# Side-chain swaps in a minibinder against a predicted phage recombinase

A leucine on one strand of the target lies where two helices of a 74-residue minibinder meet its surface. Both helices lean on this residue, and alanines and threonines in the target's loops and strands make up much of the remaining site. The target is a predicted phage recombinase of the RecA/RadA family, from bacteria.

Target sequence: MAQNYIQPGNVIPIVAPAGGYVTEQVVKSGSIVGIALGSAPQDSICEVALEGVWQVAKATGAAWVPGDKLYWDAAALNFTKTATSNTAAGYAFASAATGDTTGQILLRQIA

Starting binder sequence: SLKEAKRMRRIRRASAQLEKLAQQVKKAVDSGAGKKAKKRLRRQLKRLRRTLKKIRAPRPMRANVQQAMKMLAQ

This is the structural model for those sequences.
């Protein structure tokens, strides 16, 4: 094993801020967007998934097709195809209709 | 069925309400709103949380209501 290896990086520890984290909430830390794997009160470590296919909240108004680039909208608390002011998070894994309130994201950490 | 269609319409309505409340929470946090304004928003979020549970809204939507309430605690 290389001496500079630490961990696989598909799940990382993040210290929960004021208010804590709840299971399945989207966690944004800088440019990282992930999913909390459990609840953690303030100052406790939360395991955050950085990969996988997840059912997530979807902005209405635009359909998704597989491969669409998706961004986390921290103000609306949903995923959108609109890049401006939002954080890149991955790609649509499946189609979703314009009026759907959830969709499936393939979570990928891409700038 | 008509019952499933009505449930889906209620979910879409609740989703729009959550989006509006989440934006209001963000504005309140960014502007340093006082205790009274934050308490009003928390009450609205608690009502929405009850609605989402009753209509069996998807878990990501329910988690996002809790996330909005946590943002008010920051």
């Amino acid at each position: 094993m290389a001496q500079n290896y630490i961990q696989p990086g598909n799940v990382i520890p993040i210290v929960a801020p004021a208010g804590g984290y709840v299971t399945e909430q989207v966690v944004k830390s800088g440019s990282i967007v992930g999913i909390a794997l459990g609840s953690a009160p303030q100052d406790s470590i939360c395991e955050v998934a950085l990969e996988g296919v997840w059912q997530v909240a979807k902005a209405t108004g635009a359909a998704w097709v597989p491969g669409d680039k998706l961004y986390w909208d921290a103000a609306a608390l949903n995923f959108t195809k609109t890049a401006t002011s939002n954080t890149a998070a991955g790609y649509a894994f499946a189609s979703a209709a314009t009026g759907d309130t959830t969709g499936q994201i393939l979570l990928r950490q891409i700038a | 069925s008509l019952k499933e269609a009505k449930r889906m319409r209620r979910i879409r309505r609740a989703s729009a309400q959550l989006e509006k409340l989440a934006q209001q929470v963000k504005k309140a946090v960014d502007s340093g709103a006082g205790k009274k304004a934050k308490k009003r928003l928390r009450r609205q979020l608690k009502r929405l949380r009850r609605t989402l549970k009753k209509i069996r809204a998807p878990r990501p939507m329910r988690a996002n209501v809790q996330q909005a309430m946590k943002m008010l605690a920051q």

All structures and outcomes here are computed from models of the interface rather than measured.

At the start, the binder's first helix lies along target Thr101 and the stretch from Ala75 to Leu77. Its third helix runs from target Gln55 and Val56 past Glu24, Gln25 and Leu77 toward Gly19. Each step applies one or more swaps to the running best, initially the starting design.

## Step 1: R59A/P60I/Q66V

R59A/P60I/Q66V is predicted to destabilize the complex greatly. In the binder's third helix, Arg59 forms a salt bridge with target Glu24, Pro60 rests on target Gln55 and Val56, and Gln66 meets target Val22. The variant has no reliable placement on the target. Losing the charge pair or the compact proline could be responsible, but the effects cannot be separated.

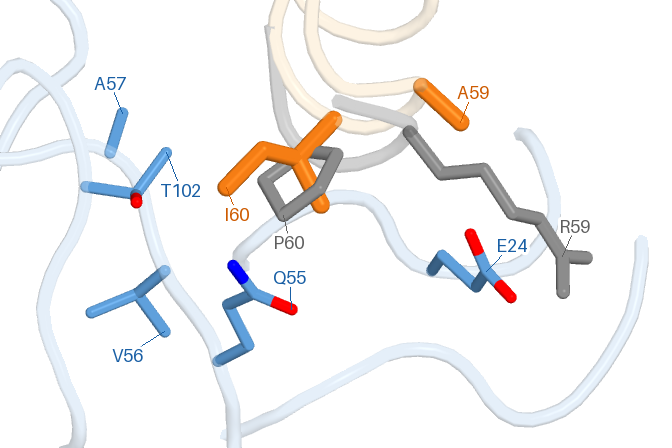
P60I and R59A beside target Glu24, Gln55 and Val56, with old side chains gray, new ones orange and target residues blue. Here and below, any dashes link polar atoms that lie close in one sampled model; only those that persist from model to model count as bonds in the text.

## Step 2: P60W/A68K

With P60W/A68K, the binder is expected to bind far less strongly, and its position becomes uncertain. A large indole replaces the small ring that fits against target Gln55 and Val56, while binder Ala68, which only grazes target Leu77, becomes long and charged. Crowding at either place is plausible.

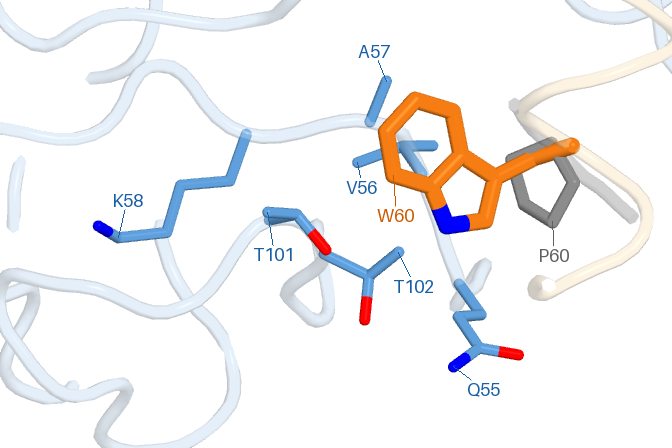
P60W, overlaid on the earlier pose, near target Gln55, Val56 and Ala57.

## Step 3: A22Y/K26W/R59P

Predicted binding after A22Y/K26W/R59P is far worse than that of the running best. Binder Ala22 sits against target Ala76 and Leu77, and binder Lys26 against target Ala75, where aromatic rings may not fit. Proline at binder position 59 also cannot keep the salt bridge to target Glu24. No dependable model of the complex emerges to distinguish these causes.

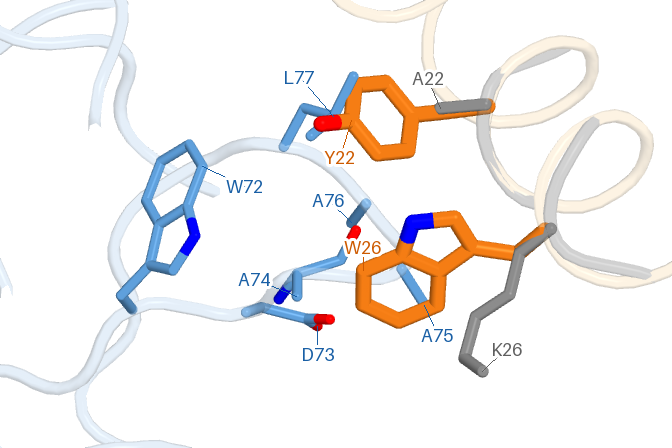
A22Y and K26W, superimposed on the earlier pose, beside target Ala75, Ala76 and Leu77.

## Step 4: P60L/R62K/M71L

Relative to the running best, P60L/R62K/M71L is predicted to bind far worse, with no settled binding geometry. Binder Arg62 has no consistent partner on the target, and binder Met71 only brushes target Leu77. Both swaps are conservative, so suspicion falls on losing the proline against target Gln55 and Val56, although that change is not isolated.

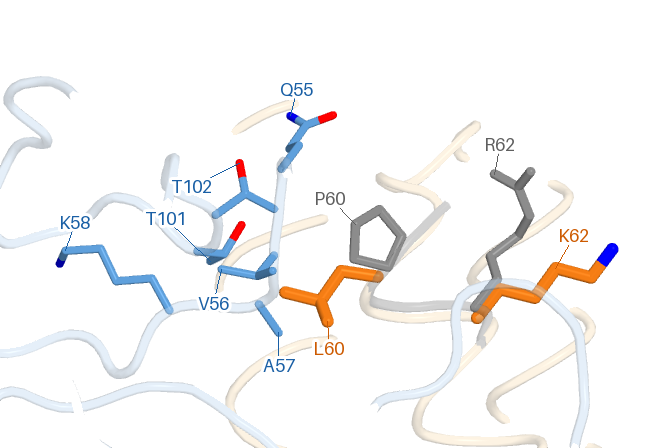
P60L and R62K, placed on the earlier pose, with target Gln55, Val56 and Thr102.

## Step 5: Q23V/P60Q

The computed outcome of Q23V/P60Q is a much less stable complex, with uncertain contacts. Binder Gln23 makes a backbone-to-backbone hydrogen bond with target Ala75. Valine could keep that bond in principle, but its branched side chain is less suited to a helix. Binder Pro60 is also replaced again, now by a flexible polar residue.

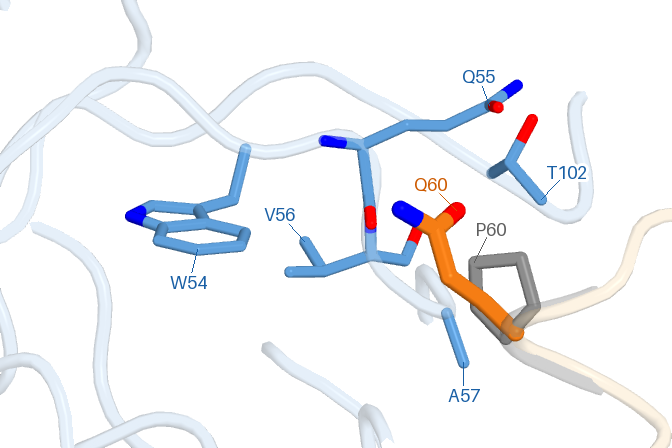
P60Q, overlaid on the earlier pose, near target Trp54, Gln55 and Val56.

## Step 6: K26F

Given K26F alone, the binder is predicted to hold the target far less strongly. Lys26, on the binder's first helix, lies against target Ala75, whereas the phenylalanine variant cannot be placed with confidence. A hydrophobic ring might seem a good partner for alanine, but it may be too broad and rigid for a space from which lysine can bend away.

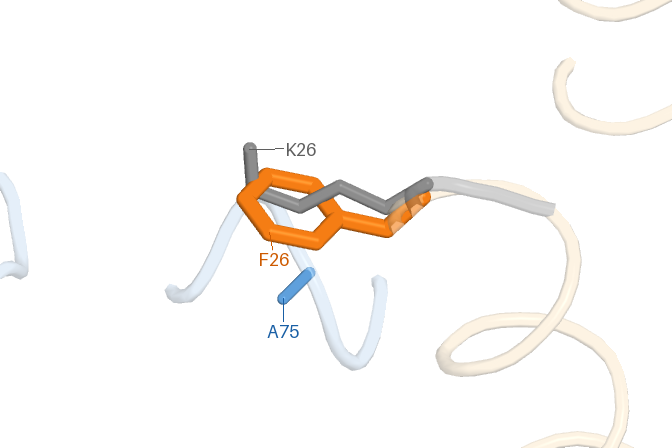
K26F, set on the earlier pose, next to target Ala75.

## Step 7: M61W

Modelled binding after M61W is worse than that of the running best. Met61, on the binder's third helix, scarcely reaches target Thr101. Tryptophan presses against target Ala57 and Thr101 and hydrogen-bonds to the Thr101 backbone, while binder Arg59 gains packing against target Glu24.

However, the backbone hydrogen bond between binder Gln23 and target Ala75 disappears. The larger ring may shift the binder, so that a local gain is paid for on the other helix.

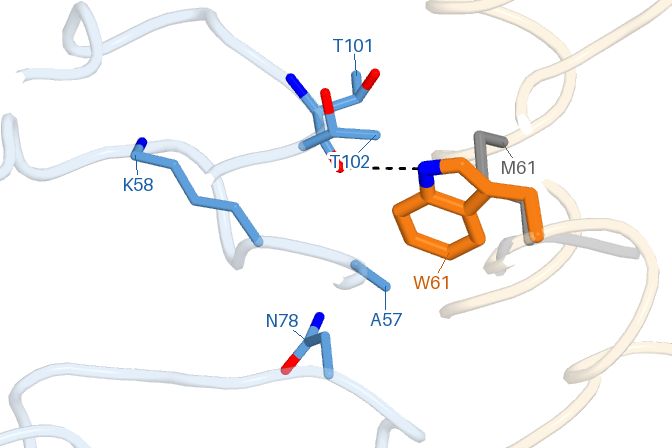
M61W with target Ala57, Thr101 and Thr102.

## Step 8: R12N/Q67K

Compared with the running best, R12N/Q67K is expected to bind far worse, and no clear docking arrangement appears. Binder Arg12 only skims target Gly99 and Thr101, but binder Gln67 lies against target Gln25 and hydrogen-bonds to the backbone of target Val26. An amide can both donate and accept hydrogen bonds, so lysine, which only donates, may be a poor substitute.

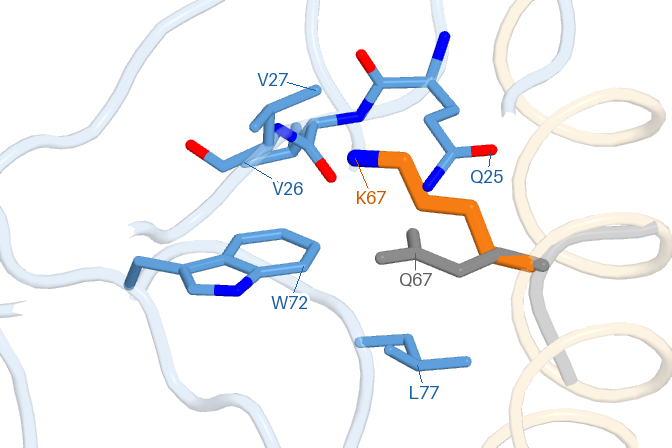
Q67K, superimposed on the earlier pose, near target Gln25, Val26 and Trp72.

## Step 9: R12Y/E19I/A22F

R12Y/E19I/A22F strongly destabilizes the predicted complex, leaving the new contacts unresolved. All three swaps put more hydrophobic side chains on the binder's first helix, where Glu19 and Ala22 already touch target Ala76. As in step 3, a ring at binder position 22 may lack room, though neither step tests it alone.

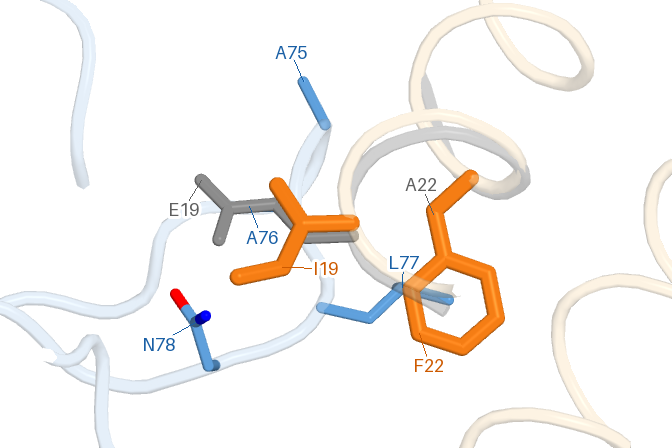
E19I and A22F, overlaid on the earlier pose, beside target Ala76, Leu77 and Asn78.

## Step 10: A68T/Q74M

If the binder carries A68T/Q74M, it is predicted to bind far less strongly. Its Ala68 lies at the fringe of target Leu77, and its terminal Gln74 rests on target Ala18. These modest contacts do not explain so large a loss, and the variant yields no trustworthy pose. The starting design remains the running best.

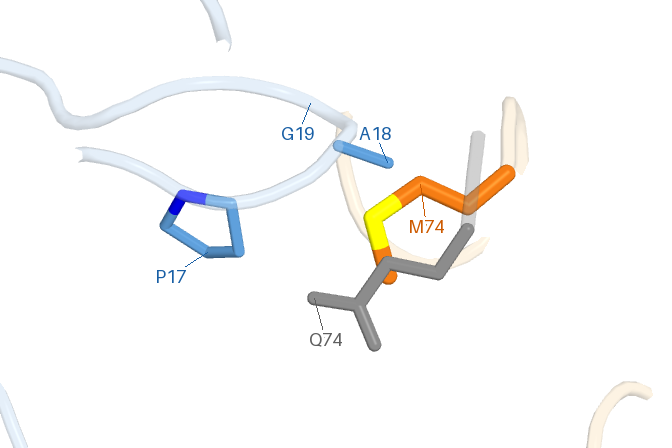
Q74M beside target Pro17, Ala18 and Gly19.

## Step 11: S15Q/Q23R

Computed binding after S15Q/Q23R is far better than that of the running best. Binder position 15 touches target Thr101 as either serine or glutamine. At binder position 23, arginine keeps the packing and backbone hydrogen bond with target Ala75, extends over Ala76, and forms a salt bridge with target Asp73.

Arginine has the reach and positive charge to pair with that carboxylate, making it the likelier source of the gain, although the swaps are tested together. Both are carried forward.

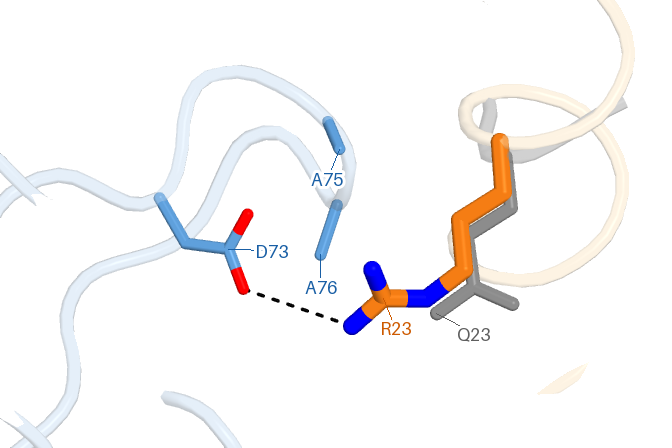
Q23R with target Asp73, Ala75 and Ala76.

## Step 12: Q67N

Relative to the new running best, Q67N is predicted to bind worse. Binder Gln67 rests against target Gln25 in this design, and asparagine keeps that contact while adding a hydrogen bond to the same residue. The contacts alone do not explain the decline, though the shorter side chain may fill the space less well. Glutamine stays.

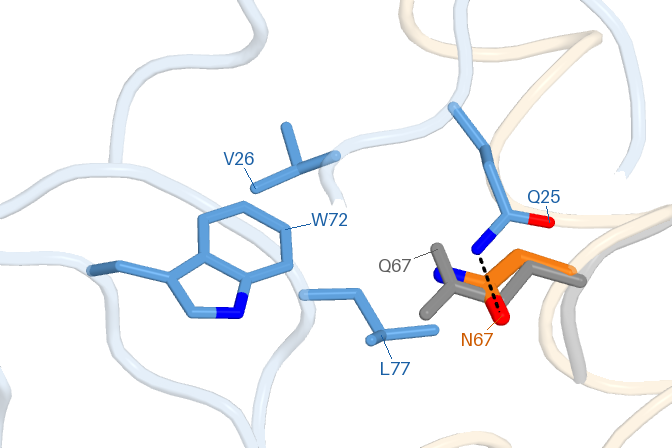
Q67N near target Gln25, Val26, Trp72 and Leu77.

## Step 13: E19V/R23M/N64W

The predicted effect of E19V/R23M/N64W is a large loss of complex stability, with no credible placement of the binder. Methionine cannot form the salt bridge with target Asp73, and valine changes the contact with target Ala76. Binder Asn64, which nestles against target Leu77 and hydrogen-bonds to its backbone, gives way to a much bulkier residue. Any of these could contribute.

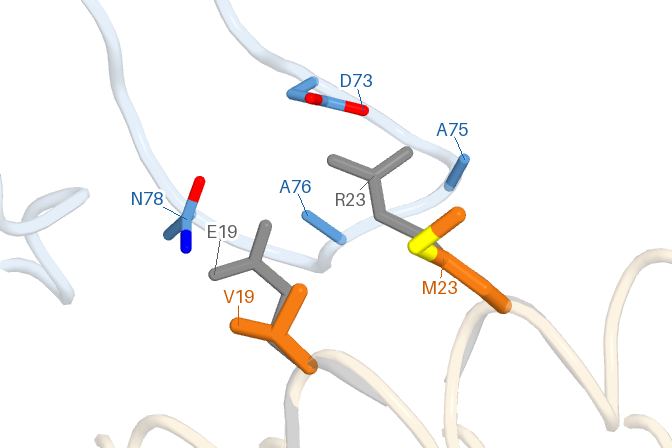
R23M and E19V, placed on the earlier pose, near target Asp73, Ala76 and Asn78.

## Step 14: L2K/E19D

With L2K/E19D, the binder is expected to bind far more weakly, and its orientation is unresolved. Binder Leu2 makes no lasting contact with the target, while binder Glu19 lies on target Ala76. Aspartate keeps the charge but is one methylene shorter, so reach may matter here. An effect of Lys2 on the binder itself cannot be excluded.

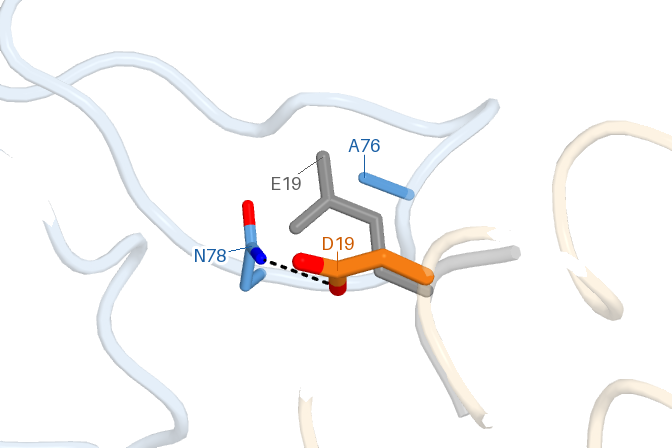
E19D beside target Ala76 and Asn78.

## Step 15: A63V

Predicted binding after A63V is better than that of the running best. Ala63, on the binder's third helix, makes only glancing contact with the target from Val22 to Gln25. Valine's two additional carbons bring it firmly against target Glu24 and Gln25, apparently filling a small gap. The swap is carried forward.

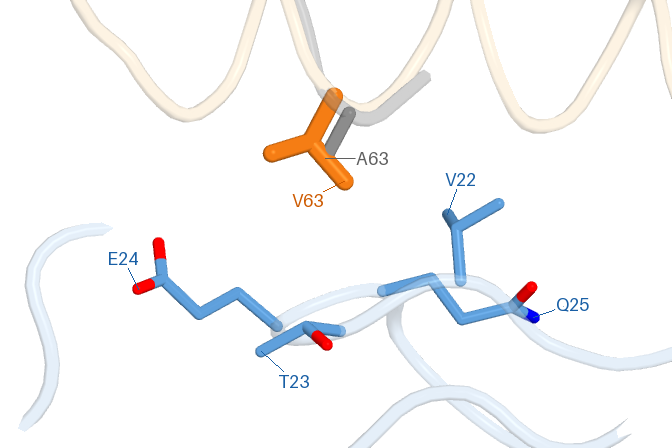
A63V with target Val22, Thr23, Glu24 and Gln25.

## Step 16: Q15S/K26A/K70N

Against the running best, Q15S/K26A/K70N is predicted to bind better. All three binder side chains shrink. Ser15 still meets target Thr101, Ala26 still meets target Ala75, and Asn70 keeps target Gly19 while giving up target Val22.

Elsewhere, binder Gln67 regains its hydrogen bond to the backbone of target Val26, and binder Gln74 forms one to the backbone of target Ala18. Smaller side chains may let the binder seat more closely, though no single swap can be credited. All three are carried forward.

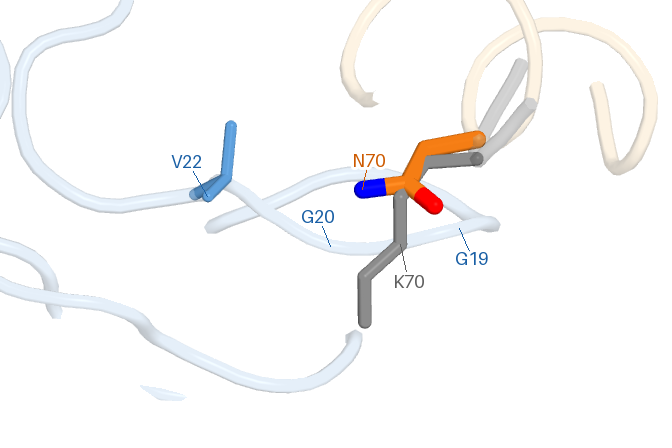
K70N near target Gly19, Gly20 and Val22.

## Step 17: R23I/V63Y

R23I/V63Y is computed to destabilize the complex severely, and no convincing bound arrangement remains. Isoleucine removes the charge that pairs with target Asp73. Tyrosine may also overfill the space beside target Glu24 and Gln25 that suits valine. Neither swap is kept.

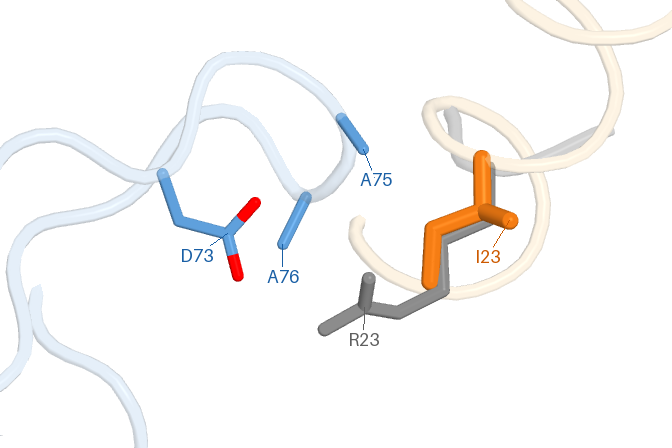
R23I, overlaid on the earlier pose, beside target Asp73, Ala75 and Ala76.

## Step 18: E19Q/K39R

If the binder receives E19Q/K39R, it is predicted to bind about as strongly as before. Binder Gln19 keeps the contact with target Ala76 and adds a hydrogen bond to target Asn78. Position 39, on the binder's second helix, has no regular target contact either way. Together with step 14, this suggests that length matters more than charge at position 19. The running best is unchanged.

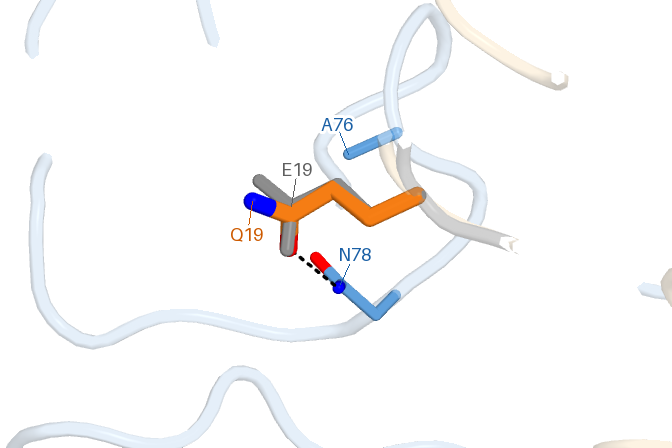
E19Q with target Ala76 and Asn78.

## Step 19: V63A

Modelled binding after V63A is worse than that of the running best. Alanine loosens the contact with target Glu24 and Gln25. Binder Pro60 also loses touch with target Thr102, and binder Gln67 loses its hydrogen bond to target Val26. The reversal agrees with step 15 and suggests that valine helps seat the neighbouring turns of the helix, so it stays.

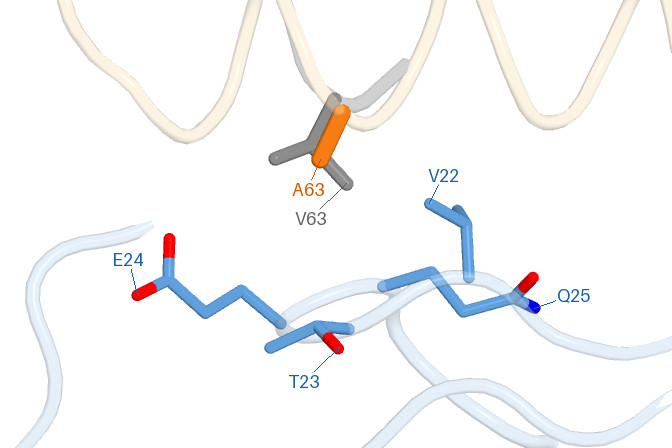
V63A beside target Val22, Thr23, Glu24 and Gln25.

## The combined swaps: Q23R/K26A/A63V/K70N

The best design overall is the one from step 16. Its interface is confidently modelled, and it is predicted to bind far better than the start.

Final binder sequence: SLKEAKRMRRIRRASAQLEKLARQVAKAVDSGAGKKAKKRLRRQLKRLRRTLKKIRAPRPMRVNVQQAMNMLAQ

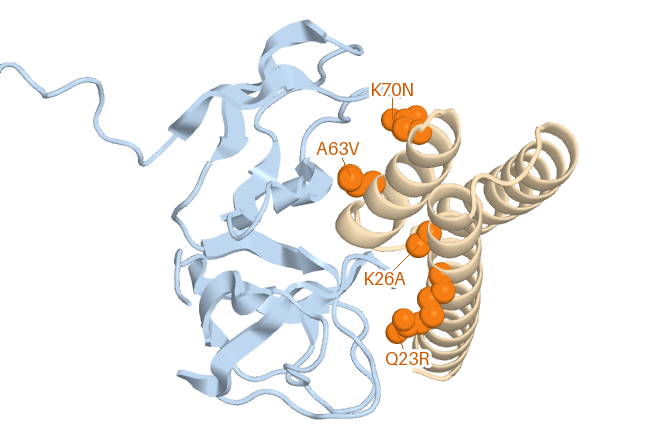
The whole final complex, with the target pale blue, the binder pale orange and side chains that differ from the start as orange spheres.

On the binder's first helix, the predictions favor arginine at 23, pairing with target Asp73 while its backbone bonds to target Ala75. They favor small residues at 22 and 26 against target Ala75 to Leu77, and a side chain of glutamate or glutamine length at 19. Serine appears sufficient at 15.

On the third helix, they favor valine at 63 against target Glu24 and Gln25, the preference most directly tested. The best model also keeps Arg59 paired with target Glu24 and compact Pro60 against target Gln55 and Val56. The binder's Asn64, Gln67 and terminal Gln74 hydrogen-bond to the target backbone, and its short Asn70 rests on target Gly19.

The predictions disfavor phenylalanine at binder position 26, tryptophan at 61 and a shorter amide at 67. On the weaker evidence of combined swaps, they also disfavor replacing Pro60, removing either salt bridge, and placing aromatic rings at 22 or 63. Overall, they favor paired charges and closely fitting side chains that leave the hydrogen bonds to the target's backbone intact.